Designing a minibinder against a Chryseobacterium DUF7674 protein

The target was a DUF7674 domain-containing protein from Chryseobacterium, possibly just one domain of it. Its binding site was a mostly helical surface mixing aromatic, polar and charged side chains.

Target sequence: MNHTEAVAEIIKVIPETKEEFQESYKTKSPYMVINVFTRQIKKLIRDNDQKILLKSIRKMNQLYNKGDQALKNAIENIFIYSLDSFTFSSEPAYKKMIFDKMSLSLQNNYLHQVYKSGI

Starting binder, 92 residues: SEEFFDRQLKKLEKLAKLAVKALKKSKKANKKNKRDVKRVVKKYKRLKSKRKKGKPMDAKEMDDLRDEASDTILKIPGFDPSLMLYLNGLSN

Predicted complex (target, then binder):
């Protein structure tokens, strides 16, 4: 799965992203595509929209599992890389809900980033 | 927690360094790209200094800088995805 196919999958979960993806530079690379998706997830957390949030995390799992190496790298270096920061102010149970919904592969990548960084 | 802020500073350091590398590798970077990278680096250095002095850290300010850094990098013409290896490893 390349980033063009990922755009279609993201729109299925968050239809309002169709308008945002009309800006051509936002579909130009897997990093821009995942940056858009990650920001929508931040908005869902801020708005406490748990149903769409959990569907979005499930979609992120699918993109990571089926994605080409460039899409996997974008998910690791944008979504997982920022996960701590955009969940910092969330209640502990809410953070756990988000983390537990992530696939084992995404959970392992997160833990690897945390422990390999030395912090 | 204090460990959280140190972890976020390390992540911001990696992004600031990536922004500098992406700018240097870009053949078509403009004055705005250069100015934006300088601003990201300056903000990172200010946060690093603040942390070393033991001053209170603001998680929202750090998250905002990460968004700014990511946006700055992604807008640099010809951004080279191989530079993302810097974020995935500690070998740098």
């Amino acid at each position: 799965m390349n980033h063009t196919e990922a755009v279609a999958e993201i729109i299925k979960v968050i239809p309002e992203t169709k308008e945002e993806f009309q800006e051509s530079y936002k579909t130009k690379s897997p990093y821009m595509v995942i940056n858009v998706f990650t920001r929508q997830i931040k908005k869902l957390i801020r708005d406490n929209d748990q149903k769409i949030l959990l569907k979005s995390i499930r979609k992120m799992n699918q993109l990571y599992n089926k994605g080409d190496q460039a899409l996997k790298n974008a998910i690791e270096n944008i979504f997982i890389y920022s996960l701590d920061s955009f969940t910092f102010s969330s209640e502990p149970a809410y953070k756990k809900m988000i983390f537990d919904k992530m696939s084992l592969s995404l959970q392992n990548n997160y833990l690897h980033q945390v422990y390999k960084s030395g912090i | 927690s204090e460990e959280f802020f140190d972890r976020q500073l390390k992540k911001l350091e990696k992004l600031a360094k990536l922004a500098v590398k992406a700018l240097k590798k870009s053949k078509k970077a403009n004055k705005k790209n250069k100015r934006d990278v300088k601003r990201v680096v300056k903000k990172y250095k200010r946060l690093k200094s603040k942390r070393k002095k033991g001053k209170p850290m603001d998680a929202k300010e750090m998250d905002d800088l990460r968004d700014e850094a990511s946006d700055t990098i992604l807008k640099i013409p010809g951004f080279d995805p191989s530079l993302m290896l810097y974020l995935n490893g500690l070998s740098n």

The target's site included aromatic Tyr31, Tyr81 and Phe88, polar Asn35, Asn77 and Ser85, and basic Arg39 and Lys42. The binder faced it with helices 1, 3 and 4. All structures and binding changes described here were predicted by computation, not observed in experiments.

1. Introducing F5Y+R66F gave a predicted improvement in binding over the starting design. In helix 3, the binder's Arg66 had hydrogen-bonded to target Ser85 but sat near the like-charged Lys42; Phe66 instead packed against target Tyr81 and Ser85. In helix 1, Tyr5 met target Phe88 more fully than Phe5 had. Less repulsion and better aromatic packing may both have helped, and both mutations were kept.

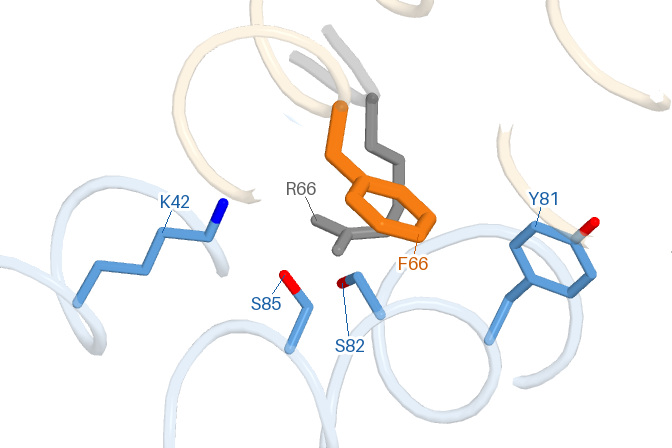
R66F is shown with the old side chain in gray, the new in orange, and target Lys42, Tyr81, Ser82 and Ser85 in blue. Only one of the repeated predictions is pictured each time, with dashes for its possible hydrogen bonds; the discussion ignores those that don't recur across predictions.

2. Predicted binding with S70N improved, and this mutant became the running best. Ser70 in helix 3 had grazed target Asn35, and the longer asparagine also brushed target Ile78. Other contacts came and went, without clearly explaining the gain.

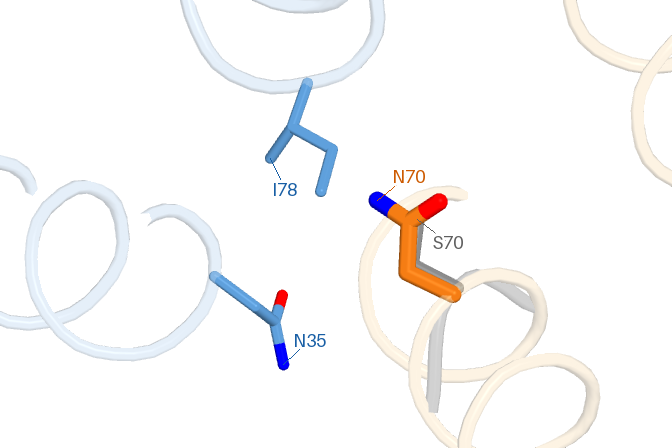
S70N is shown with target Asn35 and Ile78.

3. After K14I+N88L, the binder was predicted to hold the target about as tightly as the running best did. Ile14, like the lysine, only skimmed target Tyr81. In helix 4, Leu88 replaced light contacts with packing against target Asn77 and Tyr81, but the binder's Leu87 lost that tyrosine, suggesting an even trade. Neither mutation was kept.

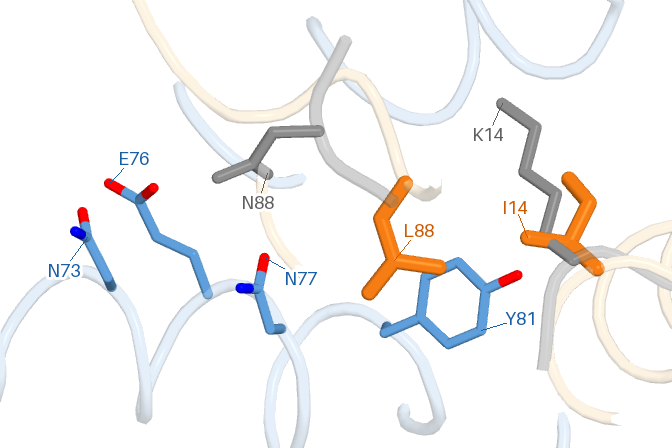
N88L and K14I are shown with target Asn73, Glu76, Asn77 and Tyr81.

4. D67Q+D71W was modelled as affinity-neutral and was set aside. The helix 3 aspartates had formed salt bridges with target Lys42 and Arg39. Gln67 instead packed against both and hydrogen-bonded to target Asn35, while Trp71 spread over a target patch including Tyr25, Met32 and Val36. These contacts apparently compensated for the lost charge pairing.

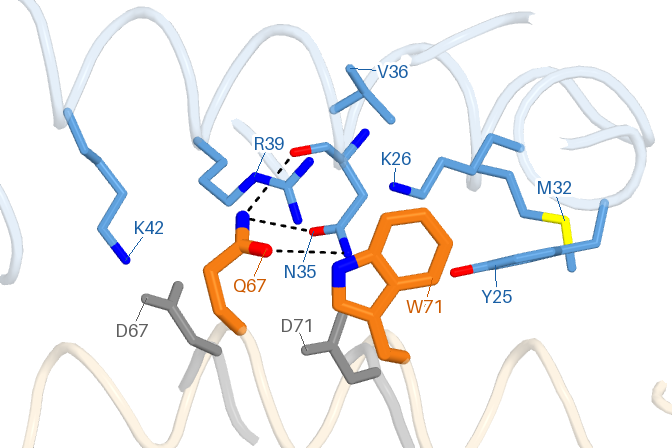
D71W and D67Q are shown with target residues including Tyr25, Met32, Asn35, Arg39 and Lys42.

5. The K10S+P81L mutant's computed affinity stayed level with the running best, which was retained. Binder position 10 remained at the fringe of the interface. In helix 4, Leu81 lost the proline's packing against target Tyr31, perhaps offset by a new hydrogen bond from binder Ser91 to target Asn77.

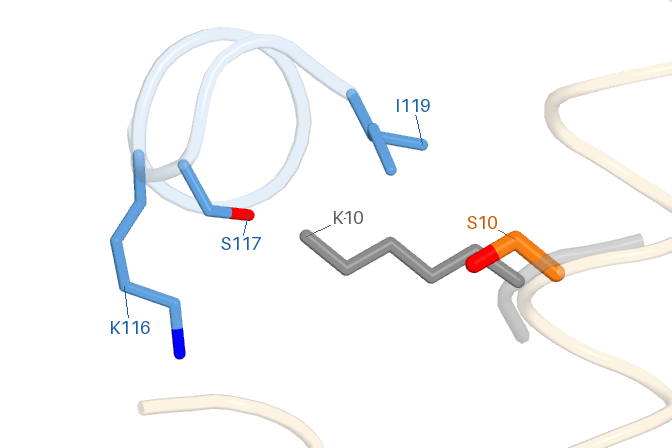
K10S is shown with target Lys116, Ser117 and Ile119.

6. The K10R+R51Y+M84F mutant's predicted affinity was higher than that of the running best, and all three mutations were kept. Arg10 only grazed the target, and position 51 stayed off the interface. In helix 4, Phe84 met target Tyr31 and Asn77 as methionine had. A rigid ring may suit that aromatic neighbour better, though its contribution was not isolated.

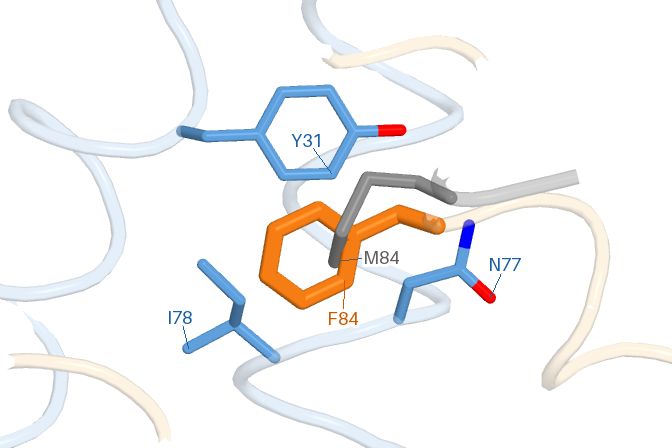
M84F is shown with target Tyr31, Asn77 and Ile78.

7. Introducing K75G+Y86I+S91D brought an improvement in modelled binding and a new running best. The binder gave up Lys75's packing against target Tyr25 and light contacts from Ser91 in the terminal loop. None of the new residues touched the target steadily, so the contacts did not explain the gain.

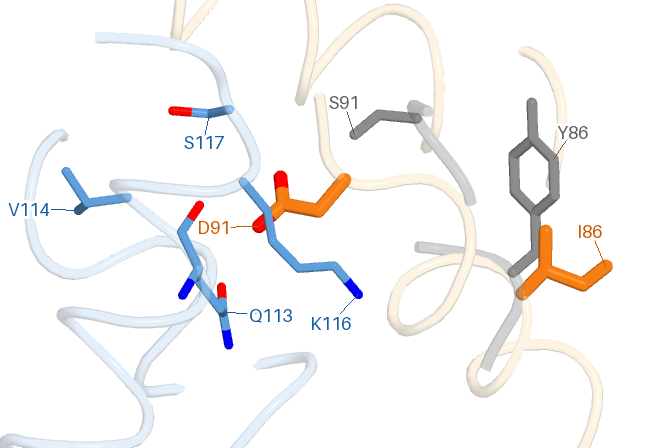
S91D and Y86I are shown with target Gln113, Val114, Lys116 and Ser117.

8. Predicted binding with D71T+F84Y+N92L held steady, and the running best stood. Thr71 lost the aspartate's bonds to target Asn35 and Arg39, and Leu92 lost touch with target Ser117. Tyr84 preserved the packing against target Tyr31 and Asn77, suggesting that either ring could serve there.

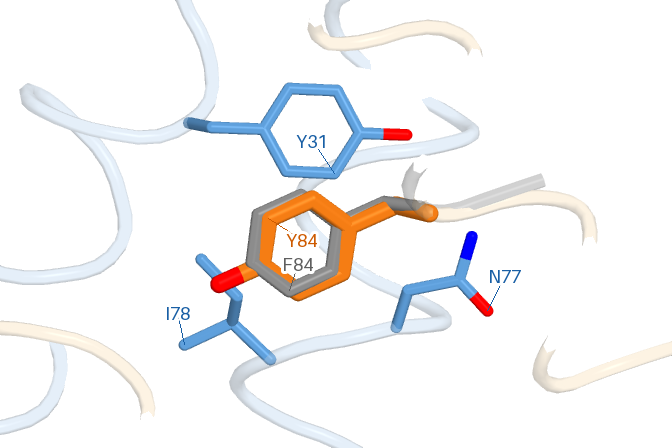
F84Y is shown with target Tyr31, Asn77 and Ile78.

9. After D63H+F84K+N88Q, the binder was predicted to hold on far more loosely than the running best did, and the mutant was discarded. Asp63 in helix 3 had paired with target Lys42 and hydrogen-bonded to target Ser85 and the Phe86 backbone; histidine offered only packing. Lys84 gained a salt bridge to target Glu76 but put a charge where a ring had met target Tyr31. Gln88 remained peripheral, so the changes at 63 and 84 were the likelier causes.

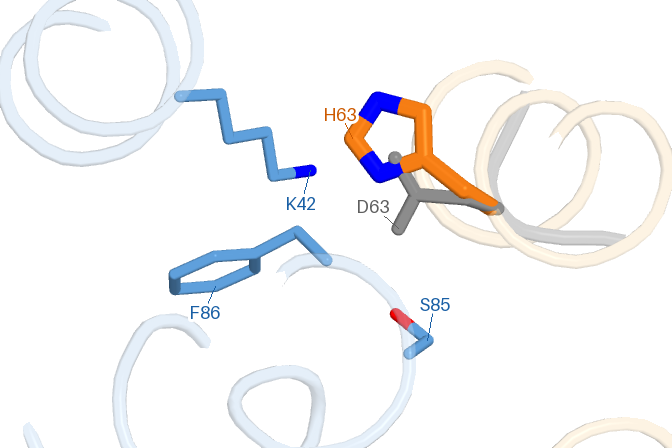
D63H is shown with target Lys42, Ser85 and Phe86.

10. F4Y+R10W+F66W was computed to reduce affinity and was dropped. Phe4 in helix 1 had rested against target Asp84, Ser85 and Phe88, whereas tyrosine lost the serine contact. Trp10 exchanged a hydrogen bond to the target's Ser117 backbone for packing, and Trp66 kept the phenylalanine's partners. The larger side chains may have fitted less snugly.

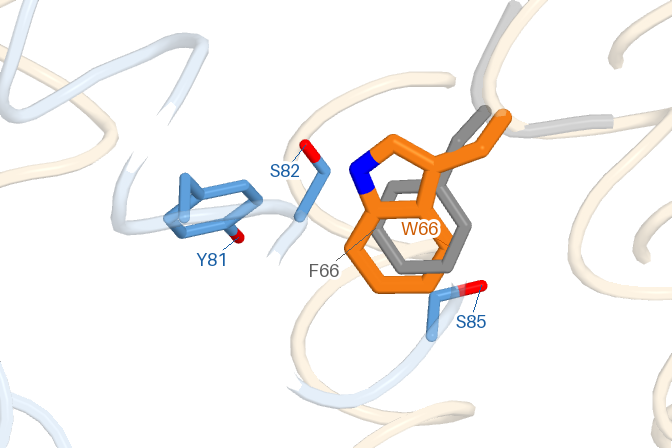
F66W is shown with target Tyr81, Ser82 and Ser85.

11. The D67L+D71A+F84A mutant's predicted affinity sank far below the running best, and it was rejected. Its placement on the target was too uncertain to assign new contacts. It lacked both the acids that had faced target Arg39 and the ring beside target Tyr31, plausibly too much to lose together.

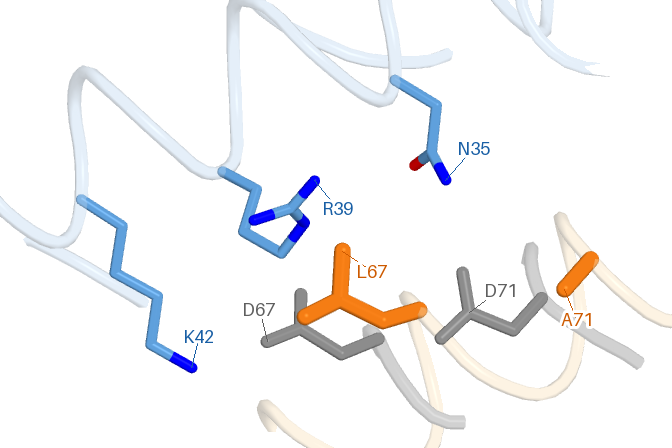
D67L and D71A are shown with target Asn35, Arg39 and Lys42.

12. The F4Q+R10V+L85I mutant's modelled affinity was lower than that of the running best, so it was not kept. Gln4 still met target Phe88 but lost target Asp84 and Ser85, suggesting that a flexible amide replaced the ring poorly. Val10 also lost arginine's hydrogen bond to target Ser117, while binder position 85 stayed marginal.

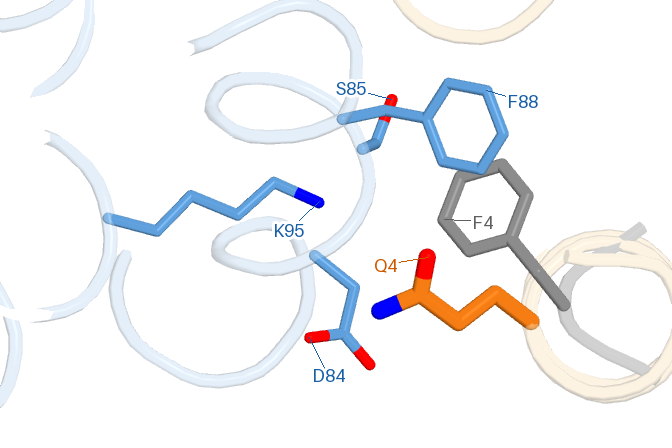
F4Q is shown with target Asp84, Ser85, Phe88 and Lys95.

13. Introducing F4Q+D63S produced a decline in predicted binding, leaving the running best in place. Gln4 again retained only target Phe88. Ser63 still touched target Lys42 and Ser85 but, being uncharged, could not form the aspartate's salt bridge. Either loss could have contributed.

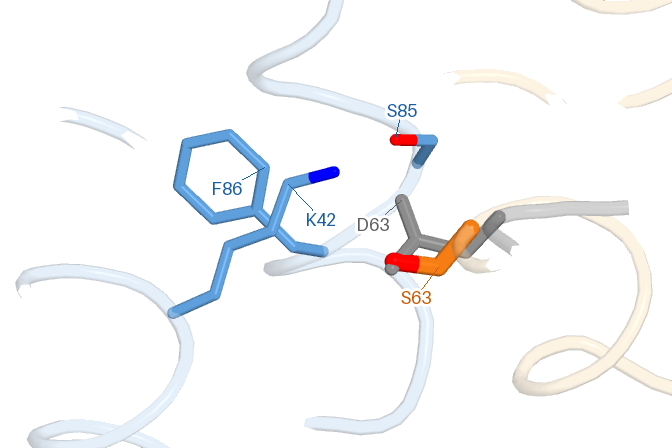
D63S is shown with target Lys42, Ser85 and Phe86.

14. Computed binding with E2Q held, and the mutation was not adopted. Neither side chain at this early helix 1 position made lasting contact with the target, so its charge seemed to matter little.

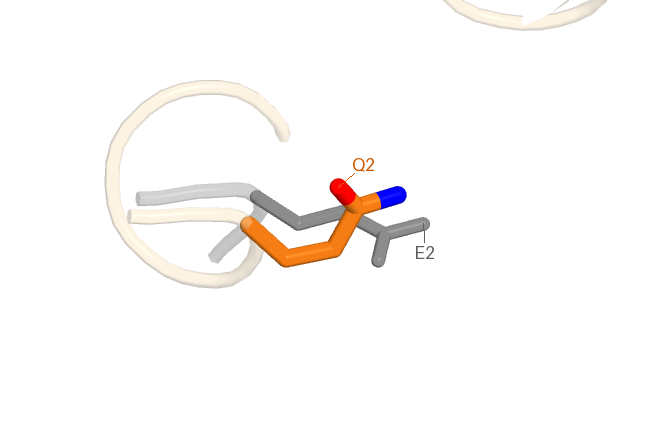
E2Q is shown, with no target residue near enough to draw.

15. After L18I+E68L, the binder was predicted to grip the target more tightly than the running best did, and both mutations were carried forward. Neither position 18 in helix 1 nor 68 in helix 3 steadily contacted the target, before or after. An effect on the binder's own helices was possible, but the contacts offered no explanation.

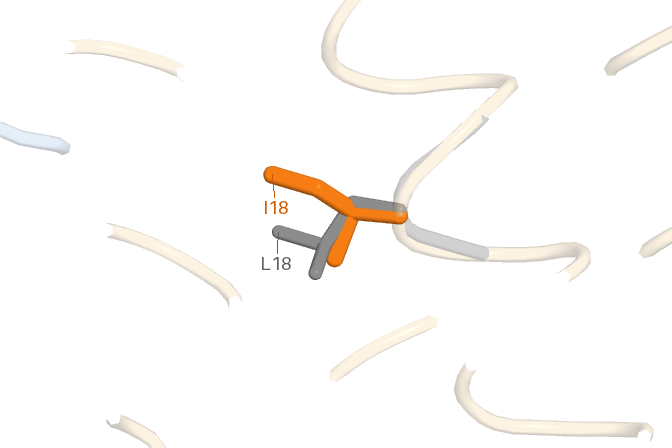
L18I is shown, with no target residue near enough to draw.

16. F4P+D71N was modelled as strongly affinity-reducing and was discarded. Pro4 lost the ring's contacts with target Asp84 and Ser85, and proline may also have disturbed helix 1. Asn71 kept the hydrogen bond to target Asn35, but both it and binder Asp67 were left without salt bridges to target Arg39.

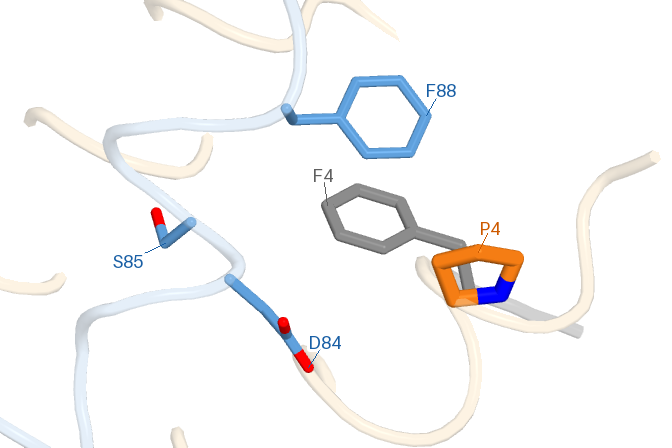
F4P is shown with target Asp84, Ser85 and Phe88.

17. The F4Y+F66M+D71E mutant's expected affinity fell below the running best, and it was dropped. Tyr4 gained a hydrogen bond to the target's Asp84 backbone but again lost target Ser85, and Met66 lacked the ring's contact with target Tyr81. Glu71 preserved the aspartate's bonds, although binder Asp67 lost target Arg39. Poorer aromatic packing was a plausible cause.

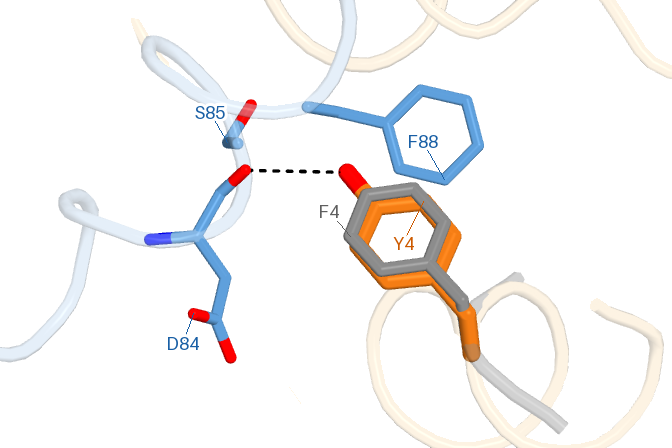
F4Y is shown with target Asp84, Ser85 and Phe88.

18. The Q8E+N70F+D71E mutant's predicted affinity was about the same as that of the running best, which stayed. Phe70 replaced glancing contacts with packing against target Asn77 and Ile78, while Glu8 settled against target Ser85 near the like-charged Asp84, so gains and costs may have cancelled. Glu71 kept its bonds and binder Asp67 again lost target Arg39, hinting that the previous mutant's decline owed more to positions 4 and 66.

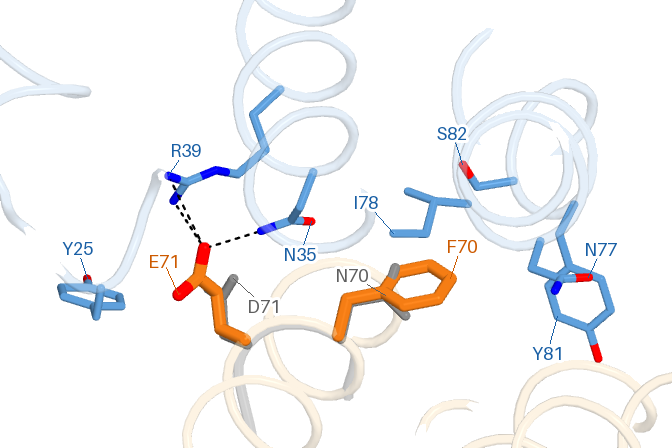
N70F and D71E are shown with target residues including Asn35, Arg39, Asn77 and Ile78.

19. Introducing D36A gave no appreciable shift in predicted binding, and it was not kept. This helix 2 position had no stable target contact as either aspartate or alanine.

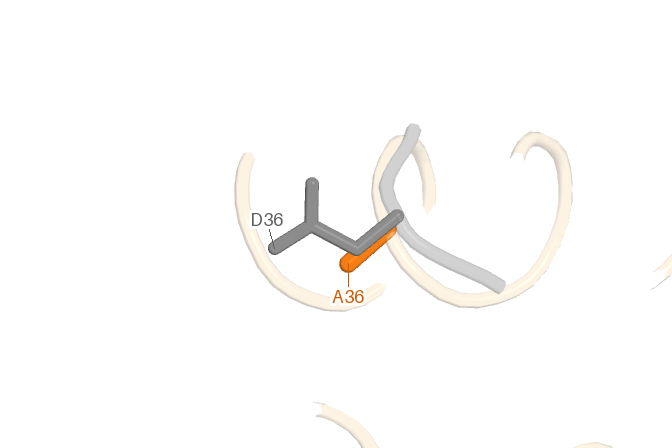
D36A is shown, with no target residue near enough to draw.

The best design overall was mutant 15, predicted to bind far better than the start. It carried F5Y+K10R+L18I+R51Y+R66F+E68L+S70N+K75G+M84F+Y86I+S91D.

Final sequence: SEEFYDRQLRKLEKLAKIAVKALKKSKKANKKNKRDVKRVVKKYKRLKSKYKKGKPMDAKEMDDLFDLANDTILGIPGFDPSLFLILNGLDN

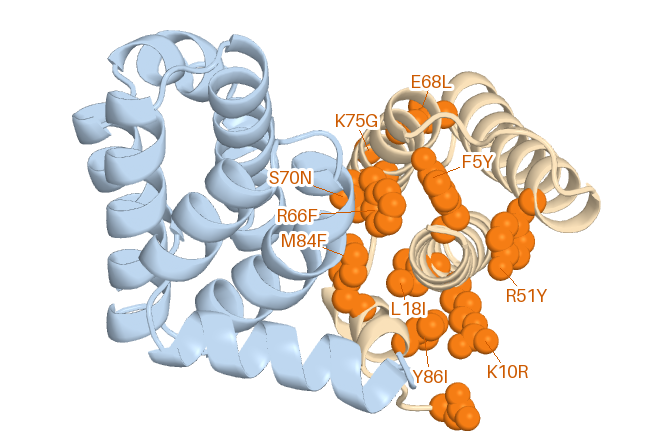
The final complex is shown with the target in pale blue, the binder in pale orange, and side chains that differ from the start as orange spheres.

The predictions favored a binder that met the target's exposed rings with its own: Phe4 and Tyr5 against target Phe88, Phe66 against target Tyr81, and phenylalanine or tyrosine at 84 against target Tyr31. The binder's Leu74 and Leu87 added hydrophobic packing, and asparagine was preferred over serine at 70.

They also favored acids along helix 3 facing the target's basic residues, especially Asp63, which combined charge pairing with hydrogen bonds. Binder positions 67 and 71 were more forgiving, accepting glutamine and tryptophan together.

The changes to avoid were replacing the binder's Phe4 or Asp63, putting lysine or alanine at 84, and exchanging Phe66 for arginine, methionine or tryptophan. Each was seen only alongside other mutations, so individual blame remained an inference, but each accompanied weaker predicted binding.